# Mutating an antibody Fv against a Flavobacterium membrane-binding protein

The starting design was an antibody Fv set against the strands of a Flavobacterium membrane-binding protein, possibly a single domain of it. All structures and effects on binding described here came from calculation, with no experimental measurement.

Target sequence: MKKYIMIAAVLISSVVMAQNKQPKLEAVGDMVKVTYLHDNGQVQQQGYYKNGKLEGQWVSFDDKGNKVAVAEYNNGQKVGTWLHWNEAAISQVSYSNNRIASVRNIKKDNLVNVD

Starting design: VH: QVQLVQSGAEVKKPGSSVKVSCKASGGTLSGYRVSWVRQAPGQGLEWMGWILPVAGKTNYAQKFQGRVIITADESSNTAYMELNSLKSEDTAVYYCAKVFTGDPGSIFGLRGGPFDIWGQGTMVTVSS VL: DIVLTQTPLSLPVSLGDQASISCRSSQSLVDEFGFNGLHWYLQKPGQSPKLLIYKASNRFSGVPDRFSGSGSGTDFTLKISRVEAEDLGVYFCSQGLDRDSITFGAGTKLELK

A model of the two together, with the target as the first chain:
Amino acid sequence: MKKYIMIAAVLISSVVMAQNKQPKLEAVGDMVKVTYLHDNGQVQQQGYYKNGKLEGQWVSFDDKGNKVAVAEYNNGQKVGTWLHWNEAAISQVSYSNNRIASVRNIKKDNLVNVD
Amino acid sequence: QVQLVQSGAEVKKPGSSVKVSCKASGGTLSGYRVSWVRQAPGQGLEWMGWILPVAGKTNYAQKFQGRVIITADESSNTAYMELNSLKSEDTAVYYCAKVFTGDPGSIFGLRGGPFDIWGQGTMVTVSS
Amino acid sequence: DIVLTQTPLSLPVSLGDQASISCRSSQSLVDEFGFNGLHWYLQKPGQSPKLLIYKASNRFSGVPDRFSGSGSGTDFTLKISRVEAEDLGVYFCSQGLDRDSITFGAGTKLELK
């Protein structure tokens, strides 16, 4: 099962769990999982802090549950491939320890339906 | 609904200090990046610094470095701004404001704004 | 460092008029993802600022659709299609491209003729 399908399952669970206060802070091993909610209870943003630093994958969603941004951190440093879903395009920025390695814009009408 | 409620107006003498509080309700302060912004009478807005309690991080505008201390007490869900060595030009309304997290592009604390929720403001008057 | 210059500084209107406010930045506000980091606030008399528009063109929740933002790079515009009495006050543009260097325009006072 691919990571993207697991994100959709987390969204459904978060709607059920998100009742009163945000952001929700949860201890997960040596990390703090942070979940921000839209007014309708859908997940707005979710990710982790480790030792007070941004860690792992951070994801944001619109109020309909569609993914609109993905980021990656290692020990507070920007790493990996970051994606933002714009109205007409996907902005792609690759980082090497906070430094921009590449920038690409992918027009949505050029996308293939793959996942 | 998240709200930020600030402490009351203060009158101070030059050379003294002031500590303004900003209590959050309807939300968990430790997950917010909270900024302090001031507005002298009849003037524009001036950013002073921010705190992100979950990360244990602060940062200050260069103009206020060495005079401002921003802290948070997670047990009371309250942020504080202390300004030392007050001068008459520090007379202003002081606001706390939280960074908007509902903007997809501001995920992960990359940007310094926008601010979606503001406290009501605290007037600090510095006079001899 | 980034200077925001608003024009006009005072904008007298009649209710029902269209209003247009300009904000010019000393440098481009386009981030690495193609977003413009320019925001608009309204401060009504005796109140704190309220967010109207973020990232140049996105209306904040609860903001009427008579408010619209446009522009890119260094030149930005806020428009009000039909001014209502509740729209009177001071409009500020702001940028926070670098989270450690947030600046505001001087403001534009929208007031009755």
């Amino acid at each position: 099962m691919k990571k993207y399908i697991m994100i959709a399952a987390v969204l459904i669970s978060s709607v059920v769990m998100a009742q009163n206060k945000q952001p929700k802070l949860e201890a997960v091993g040596d990390m703090v999982k942070v979940t921000y909610l839209h007014d309708n209870g859908q997940v707005q943003q979710q990710g982790y802090y480790k030792n007070g630093k941004l860690e792992g994958q951070w994801v944001s969603f619109d109020d309909k549950g569609n993914k609109v941004a993905v980021a990656e951190y290692n020990n507070g440093q920007k790493v990996g491939t970051w994606l933002h879903w714009n109205e007409a395009a996907i902005s792609q920025v690759s980082y090497s320890n906070n430094r921009i390695a590449s920038v690409r814009n992918i027009k949505k009408d050029n996308l293939v339906n793959v996942d | 609904q998240v709200q930020l409620v600030q402490s009351g107006a203060e009158v101070k003498k030059p050379g003294s200090s002031v500590k303004v509080s900003c209590k959050a309700s309807g939300g968990t302060l430790s997950g917010y990046r909270v900024s302090w912004v001031r507005q002298a009478p009849g003037q524009g807005l001036e950013w002073m610094g921010w705190i992100l309690p979950v990360a244990g991080k602060t940062n200050y505008a260069q103009k206020f470095q060495g005079r401002v201390i921003i802290t948070a007490d997670e047990s009371s869900n309250t942020a504080y701004m202390e300004l030392n060595s007050l001068k008459s030009e520090d007379t202003a309304v002081y606001y706390c404001a939280k960074v908007f997290t509902g903007d997809p592009g501001s995920i992960f604390g990359l940007r310094g704004g926008p601010f979606d929720i503001w406290g009501q403001g605290t007037m600090v008057t510095v006079s001899s | 460092d980034i200077v925001l210059t608003q024009t006009p500084l005072s904008l007298p209107v009649s209710l029902g008029d269209q209003a247009s406010i300009s904000c010019r930045s000393s440098q481009s506000l386009v981030d690495e993802f193609g977003f413009n980091g320019l925001h608009w606030y309204l401060q009504k008399p005796g109140q704190s600022p309220k967010l109207l528009i973020y990232k140049a063109s996105n209306r904040f929740s609860g903001v009427p659709d008579r408010f619209s933002g446009s522009g890119s790079g260094t030149d930005f515009t806020l428009k009000i299609s039909r001014v209502e009495a509740e729209d009177l006050g001071v409009y500020f543009c702001s940028q926070g491209l670098d989270r450690d260097s947030i600046t505001f325009g001087a403001g534009t006072k929208l007031e009755l003729k």

Residues are numbered sequentially along each chain, and antibody residues are labelled VH or VL. CDR-H1 lay against target Q22, P23 and Y36, and CDR-H2 against target Y49. CDR-H3 crossed the middle of the site, with VH F108 among target W58, A71, Y73 and W82. CDR-L1 covered the far end, around target H84, V93 and I100. Each mutant was compared with the parent sequence, the best design at that point.

## The CDR-H3 tip and the flanking loops

VH I107M and F108H with VL F33Y were predicted to impair binding severely. VH I107 had rested on target Q45 and W58, and both phenylalanines had touched target W82. The mutant could not be placed reliably, so its contacts were unknown. Histidine and tyrosine are more polar than phenylalanine and may have suited this aromatic surface less well.

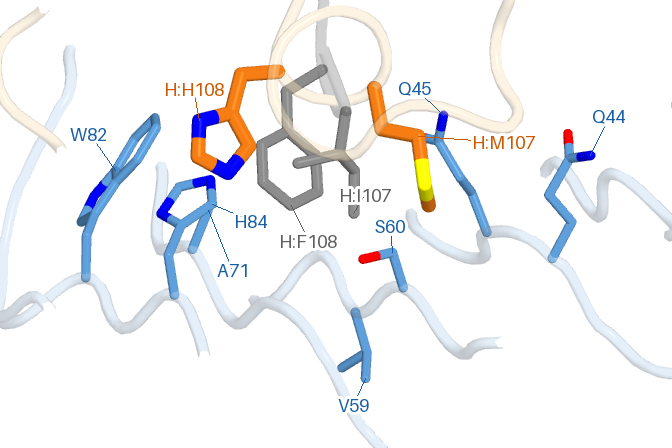
VH F108H and I107M overlaid on the parent pose near target Q45, A71 and W82, with old side chains gray, new ones orange and target residues blue. Each close-up shows one of several predicted models, with close polar atoms joined by dashes; the text follows the consensus of the predictions, so the two can differ.

Predicted affinity decreased sharply with VH T28K, D103N, F108E and L110M, and again no dependable pose emerged. VH T28 had hydrogen-bonded to the target backbone at Q22 and P23, D103 had grazed target Q45, and L110 had leaned on target K78 and W82. A charged glutamate replacing VH F108 among the target's rings was a plausible cause, though it was not tested alone.

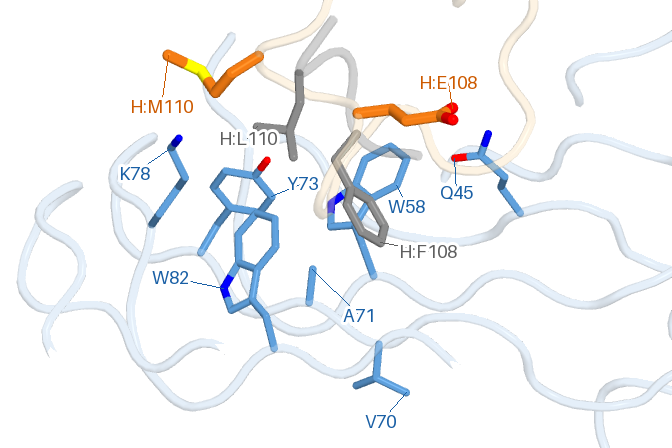
VH F108E and L110M overlaid on the parent pose near target W58, Y73, K78 and W82.

The mutant carrying VH Y32H, I107V and L110F with VL F33A was expected to be a much weaker binder. Its placement was uncertain. VH Y32 had packed against target P23, while VL F33 had spanned target W82, H84, S91 and V93, a patch too broad for alanine to cover.

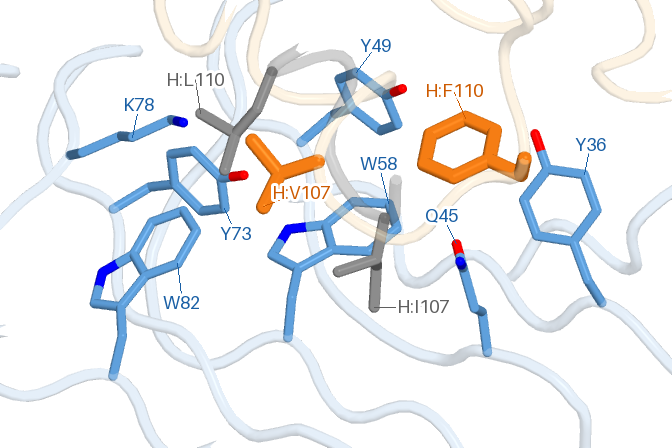
VH I107V and L110F near target Q45, W58, K78 and W82.

Combining VH G31D and T101I with VL E32D also decreased predicted affinity greatly and left no credible pose. VH G31 and T101 had both met target Y36, where larger side chains may have been crowded. VL E32 had hydrogen-bonded to target Y95, which the shorter aspartate might not reach.

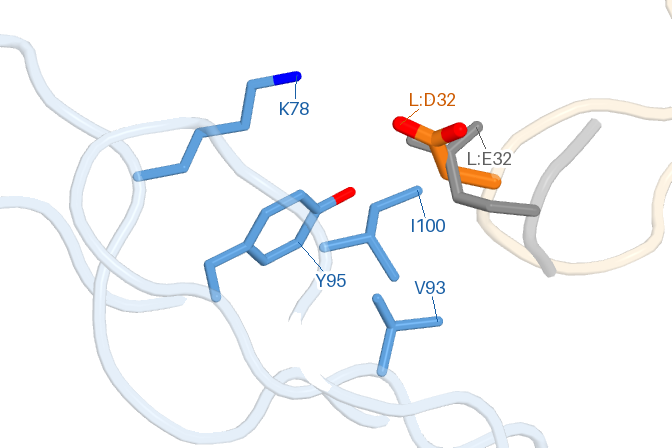
VL E32D overlaid on the parent pose near target V93, Y95 and I100.

## CDR-H2 and the central strands

VH V54F, T101V and L110Q together were predicted to improve binding. Valine at VH 54 had touched target Y49, and phenylalanine extended this to target L25 and V32, a nonpolar patch suited to a ring. VH V101 stayed on target Y36 without threonine's side-chain hydrogen bond to target Q44. VH Q110 left target K78 and W82 for L54 and Y73, hydrogen-bonding to the tyrosine. These gains apparently outweighed the loss of the bond from VL E32 to target Y95, and the mutant became the parent sequence.

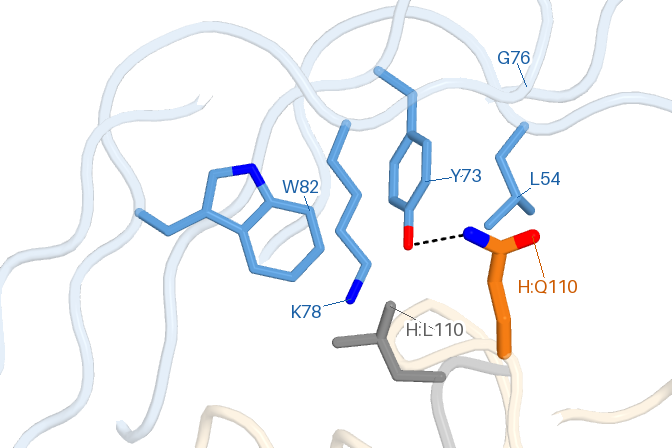
VH L110Q among target L54, Y73, K78 and W82.

With VH S30T, G31D and F108V, predicted affinity decreased steeply and the complex could not be modelled with confidence. VH S30 had touched target L25. In this parent, VH F108 lay across target Q45, W58, V59, S60, A69 and A71, an area valine would struggle to fill. VH G31D had now appeared in two poor mutants, though never alone.

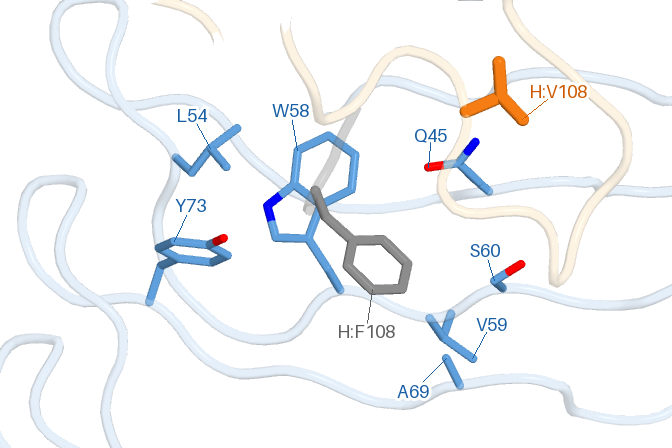
VH F108V overlaid on the parent pose near target Q45, W58, S60 and A69.

VH F108D with VL F33L and F35W was expected to give a far weaker binder. The Fv adopted a different pose, in which VH D108 and VL W35 had no stable contact with the target. The VL phenylalanines had both rested on target H84, whereas VL L33 merely brushed target Y36. Losing the rings at VH 108 and VL 33 together probably removed much of what held the pose.

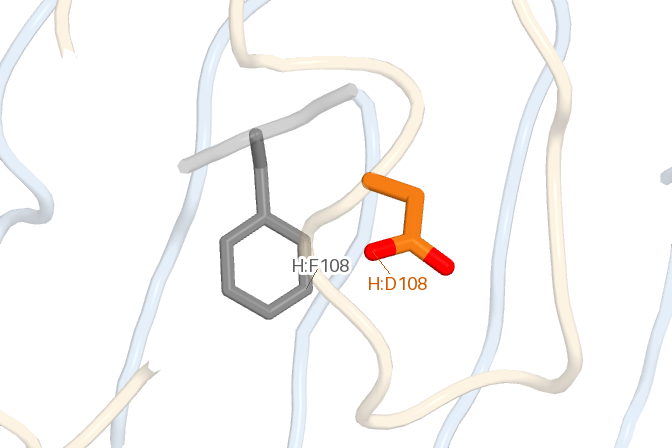
VH F108D, with the parent laid onto the new pose and no target residue close enough to draw.

The set VH T28S, I107V, G109P and Q110L was predicted to impair binding. VH S28 kept the backbone bond to target Q22, and P109 added packing on target L54 and W58. However, VH V107 touched target A69 in place of Y36, Q45 and W58, and VH L110 could not hydrogen-bond to target Y73. VH F108 also slipped off target Q45 and S60, suggesting a less snug loop.

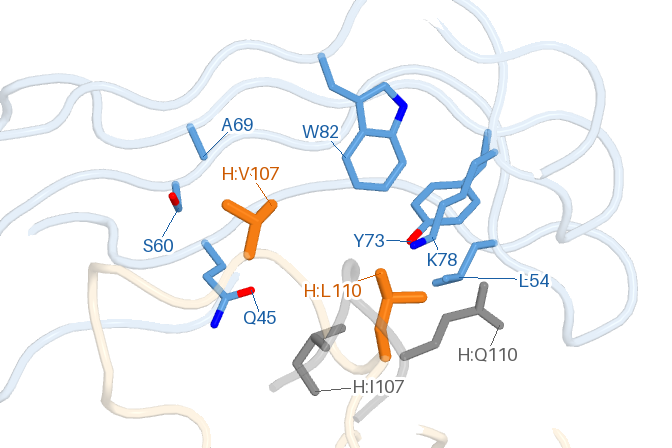
VH I107V and Q110L near target Q45, L54, A69 and Y73, with the parent laid onto the new pose.

VH L52W, A55Q, D103N and Q110L brought a large decrease in predicted affinity, with no trustworthy pose. VH L52 had sat on target Y49 and A55 beside target G52, where bulkier replacements may not have fitted. VH D103 had bonded to target Q45 through its backbone, and leucine again removed the amide that bonded to target Y73.

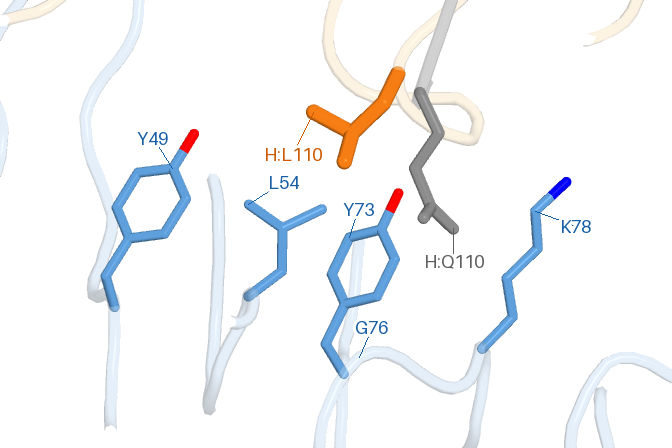
VH Q110L near target L54, Y73 and K78.

## CDR-H1, CDR-H2 and the L54–W58–Y73 patch

Predicted affinity increased with VH G31A, K57T and S106D. VH A31 kept the backbone bond to target Y36 and added packing on target P23 and Y36, so a methyl group seemed to fit where aspartate may not have. VH T57 hydrogen-bonded to the backbone of target G52, which lysine had only rested against. VH D106 lost serine's bond to target Q45, but the pose shifted and VL E32 regained target V93 and Y95. All three mutations were carried forward.

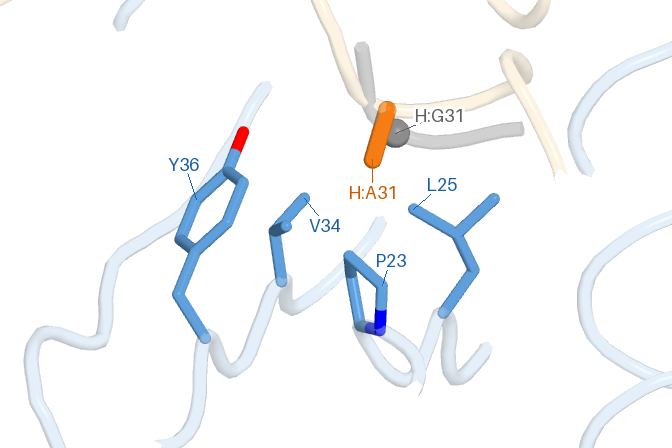
VH G31A beside target P23, L25, V34 and Y36.

Adding VH R111F with VL G96A, L97Y and R99E gave what was expected to be a stronger binder. Arginine at VH 111 had made no lasting contact, but phenylalanine settled against target L54, W58 and Y73, a good match for a nonpolar ring. None of the new VL residues held a contact, so VH F111 was the likeliest contributor, although it was not isolated. Nearby, VH D106 gained a hydrogen bond to target Q45, while VL E32 lost a salt bridge to target K78. This became the parent sequence.

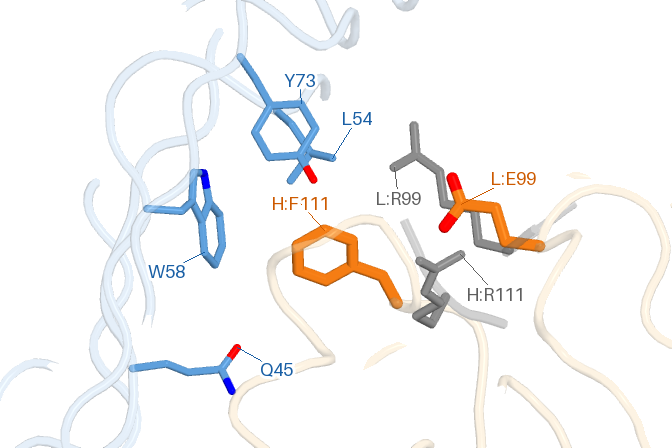
VH R111F and VL R99E with target Q45, L54, W58 and Y73, the parent laid onto the new pose.

VH Y32F, F54S and F111Y were predicted to impair binding greatly. VH F32 packed on target P23 and Y36 just as tyrosine had. VH S54, however, gave up target V32 and Y49 and hardly reached L25. VH Y111 hydrogen-bonded to target Q45 and kept L54, but left W58 and Y73. The new bond appeared to be poor compensation for lost packing at both sites.

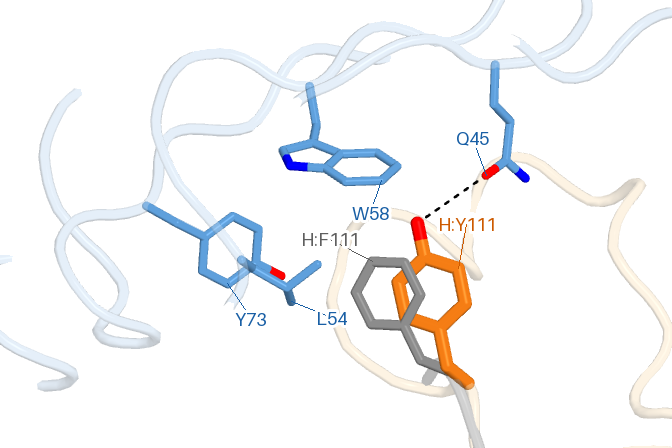
VH F111Y near target Q45, L54, W58 and Y73.

A weaker binder was expected from VH L52I and F111L with VL F35Y. VH I52 retained target Y49, and VL Y35 added a hydrogen bond to target H84. VH L111 lost all stable contact with the target, suggesting that this site needed the reach and flat face of a ring as well as hydrophobicity.

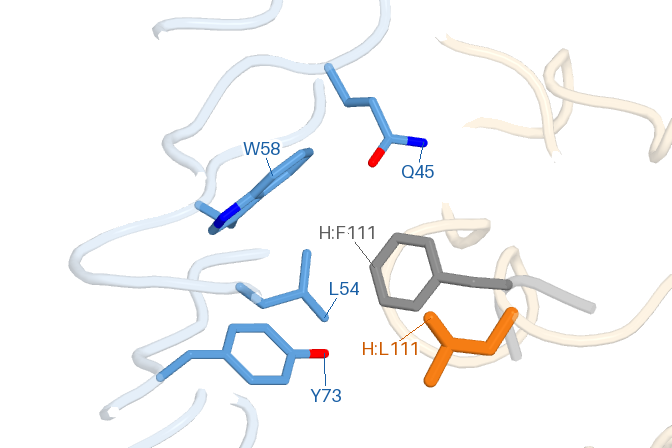
VH F111L near target L54, W58 and Y73.

## The two ends of the interface

Restoring starting residues through VH F54V, T57K and V101T decreased predicted affinity. VH K57 lost the bond to target G52, and T101 kept target Y36 but not Q45. VH F111 also lost target Y73. VH V54 still reached target L25, V32 and Y49 and added V34, so the contacts showed no clear penalty for the smaller side chain there.

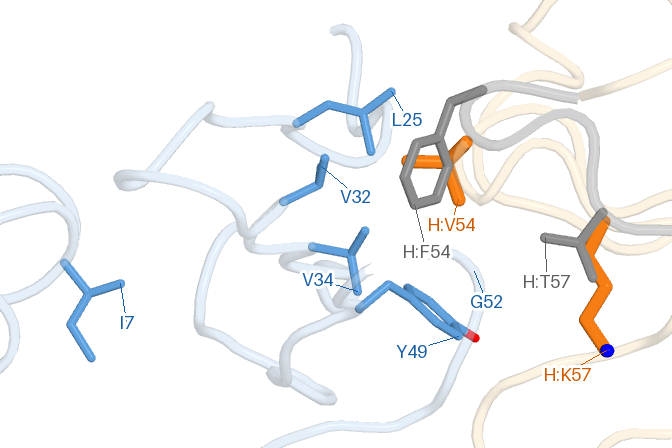
VH F54V and T57K near target L25, V32, Y49 and G52.

VH G27P, G56A and D103S with VL E32G were predicted to impair binding. VH P27 packed more closely on target Q22, A56 stayed clear of the target, and S103 lost light contact with target Q44 and Q45. The clearest loss was at VL 32, where glycine could neither pack on target V93 and I100 nor hydrogen-bond to Y95.

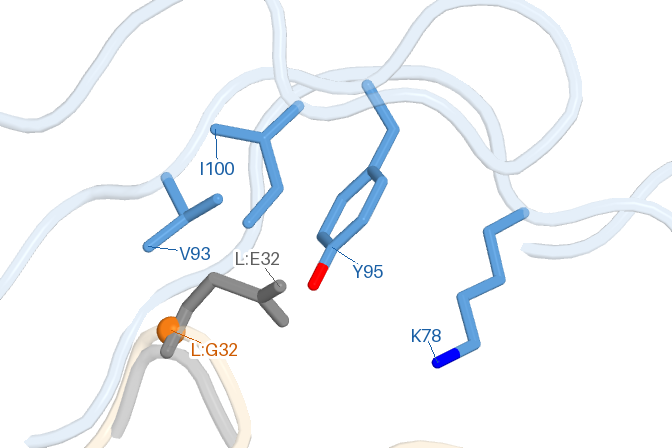
VL E32G near target V93, Y95 and I100.

## The resulting design

The best design carried VH G31A, V54F, K57T, T101V, S106D, L110Q and R111F with VL G96A, L97Y and R99E. It was expected to be a much stronger binder than the starting design, and its interface was modelled with confidence.

Final design: VH: QVQLVQSGAEVKKPGSSVKVSCKASGGTLSAYRVSWVRQAPGQGLEWMGWILPFAGTTNYAQKFQGRVIITADESSNTAYMELNSLKSEDTAVYYCAKVFVGDPGDIFGQFGGPFDIWGQGTMVTVSS VL: DIVLTQTPLSLPVSLGDQASISCRSSQSLVDEFGFNGLHWYLQKPGQSPKLLIYKASNRFSGVPDRFSGSGSGTDFTLKISRVEAEDLGVYFCSQAYDEDSITFGAGTKLELK

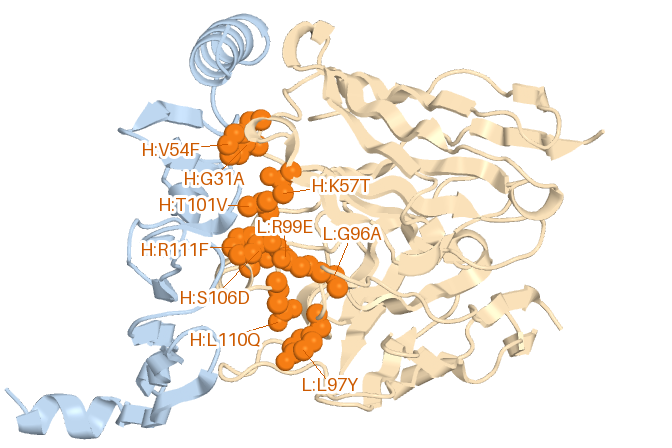
The final complex, with the target pale blue, the Fv pale orange and side chains that differ from the start as orange spheres.

The predictions favored nonpolar side chains along the target's strands, though mutations always came in groups and single-position preferences remain inferences. CDR-H3 carried the centre, with VH I107 across target W58 to V59 and A69 to A71, F108 on target W82 and H84, and F111 on target L54, W58 and Y73. VL F33 covered target W82, H84 and V93, and VH F54 covered target L25, V32 and Y49. Beside target Y36, compact residues were preferred: alanine at VH 31 and valine at VH 101.

Polar groups were favored where they had a partner, as with VH T57 at target G52, VH D106 at target Q45 and VL E32 at target Y95. Glutamine also fared better than leucine at VH 110. The predictions argued against replacing the phenylalanines at VH 108, VH 111 or VL 33, and especially against a charge at VH 108. They also disfavored aspartate at VH 31, serine at VH 54, and shortening VH I107 or VL E32.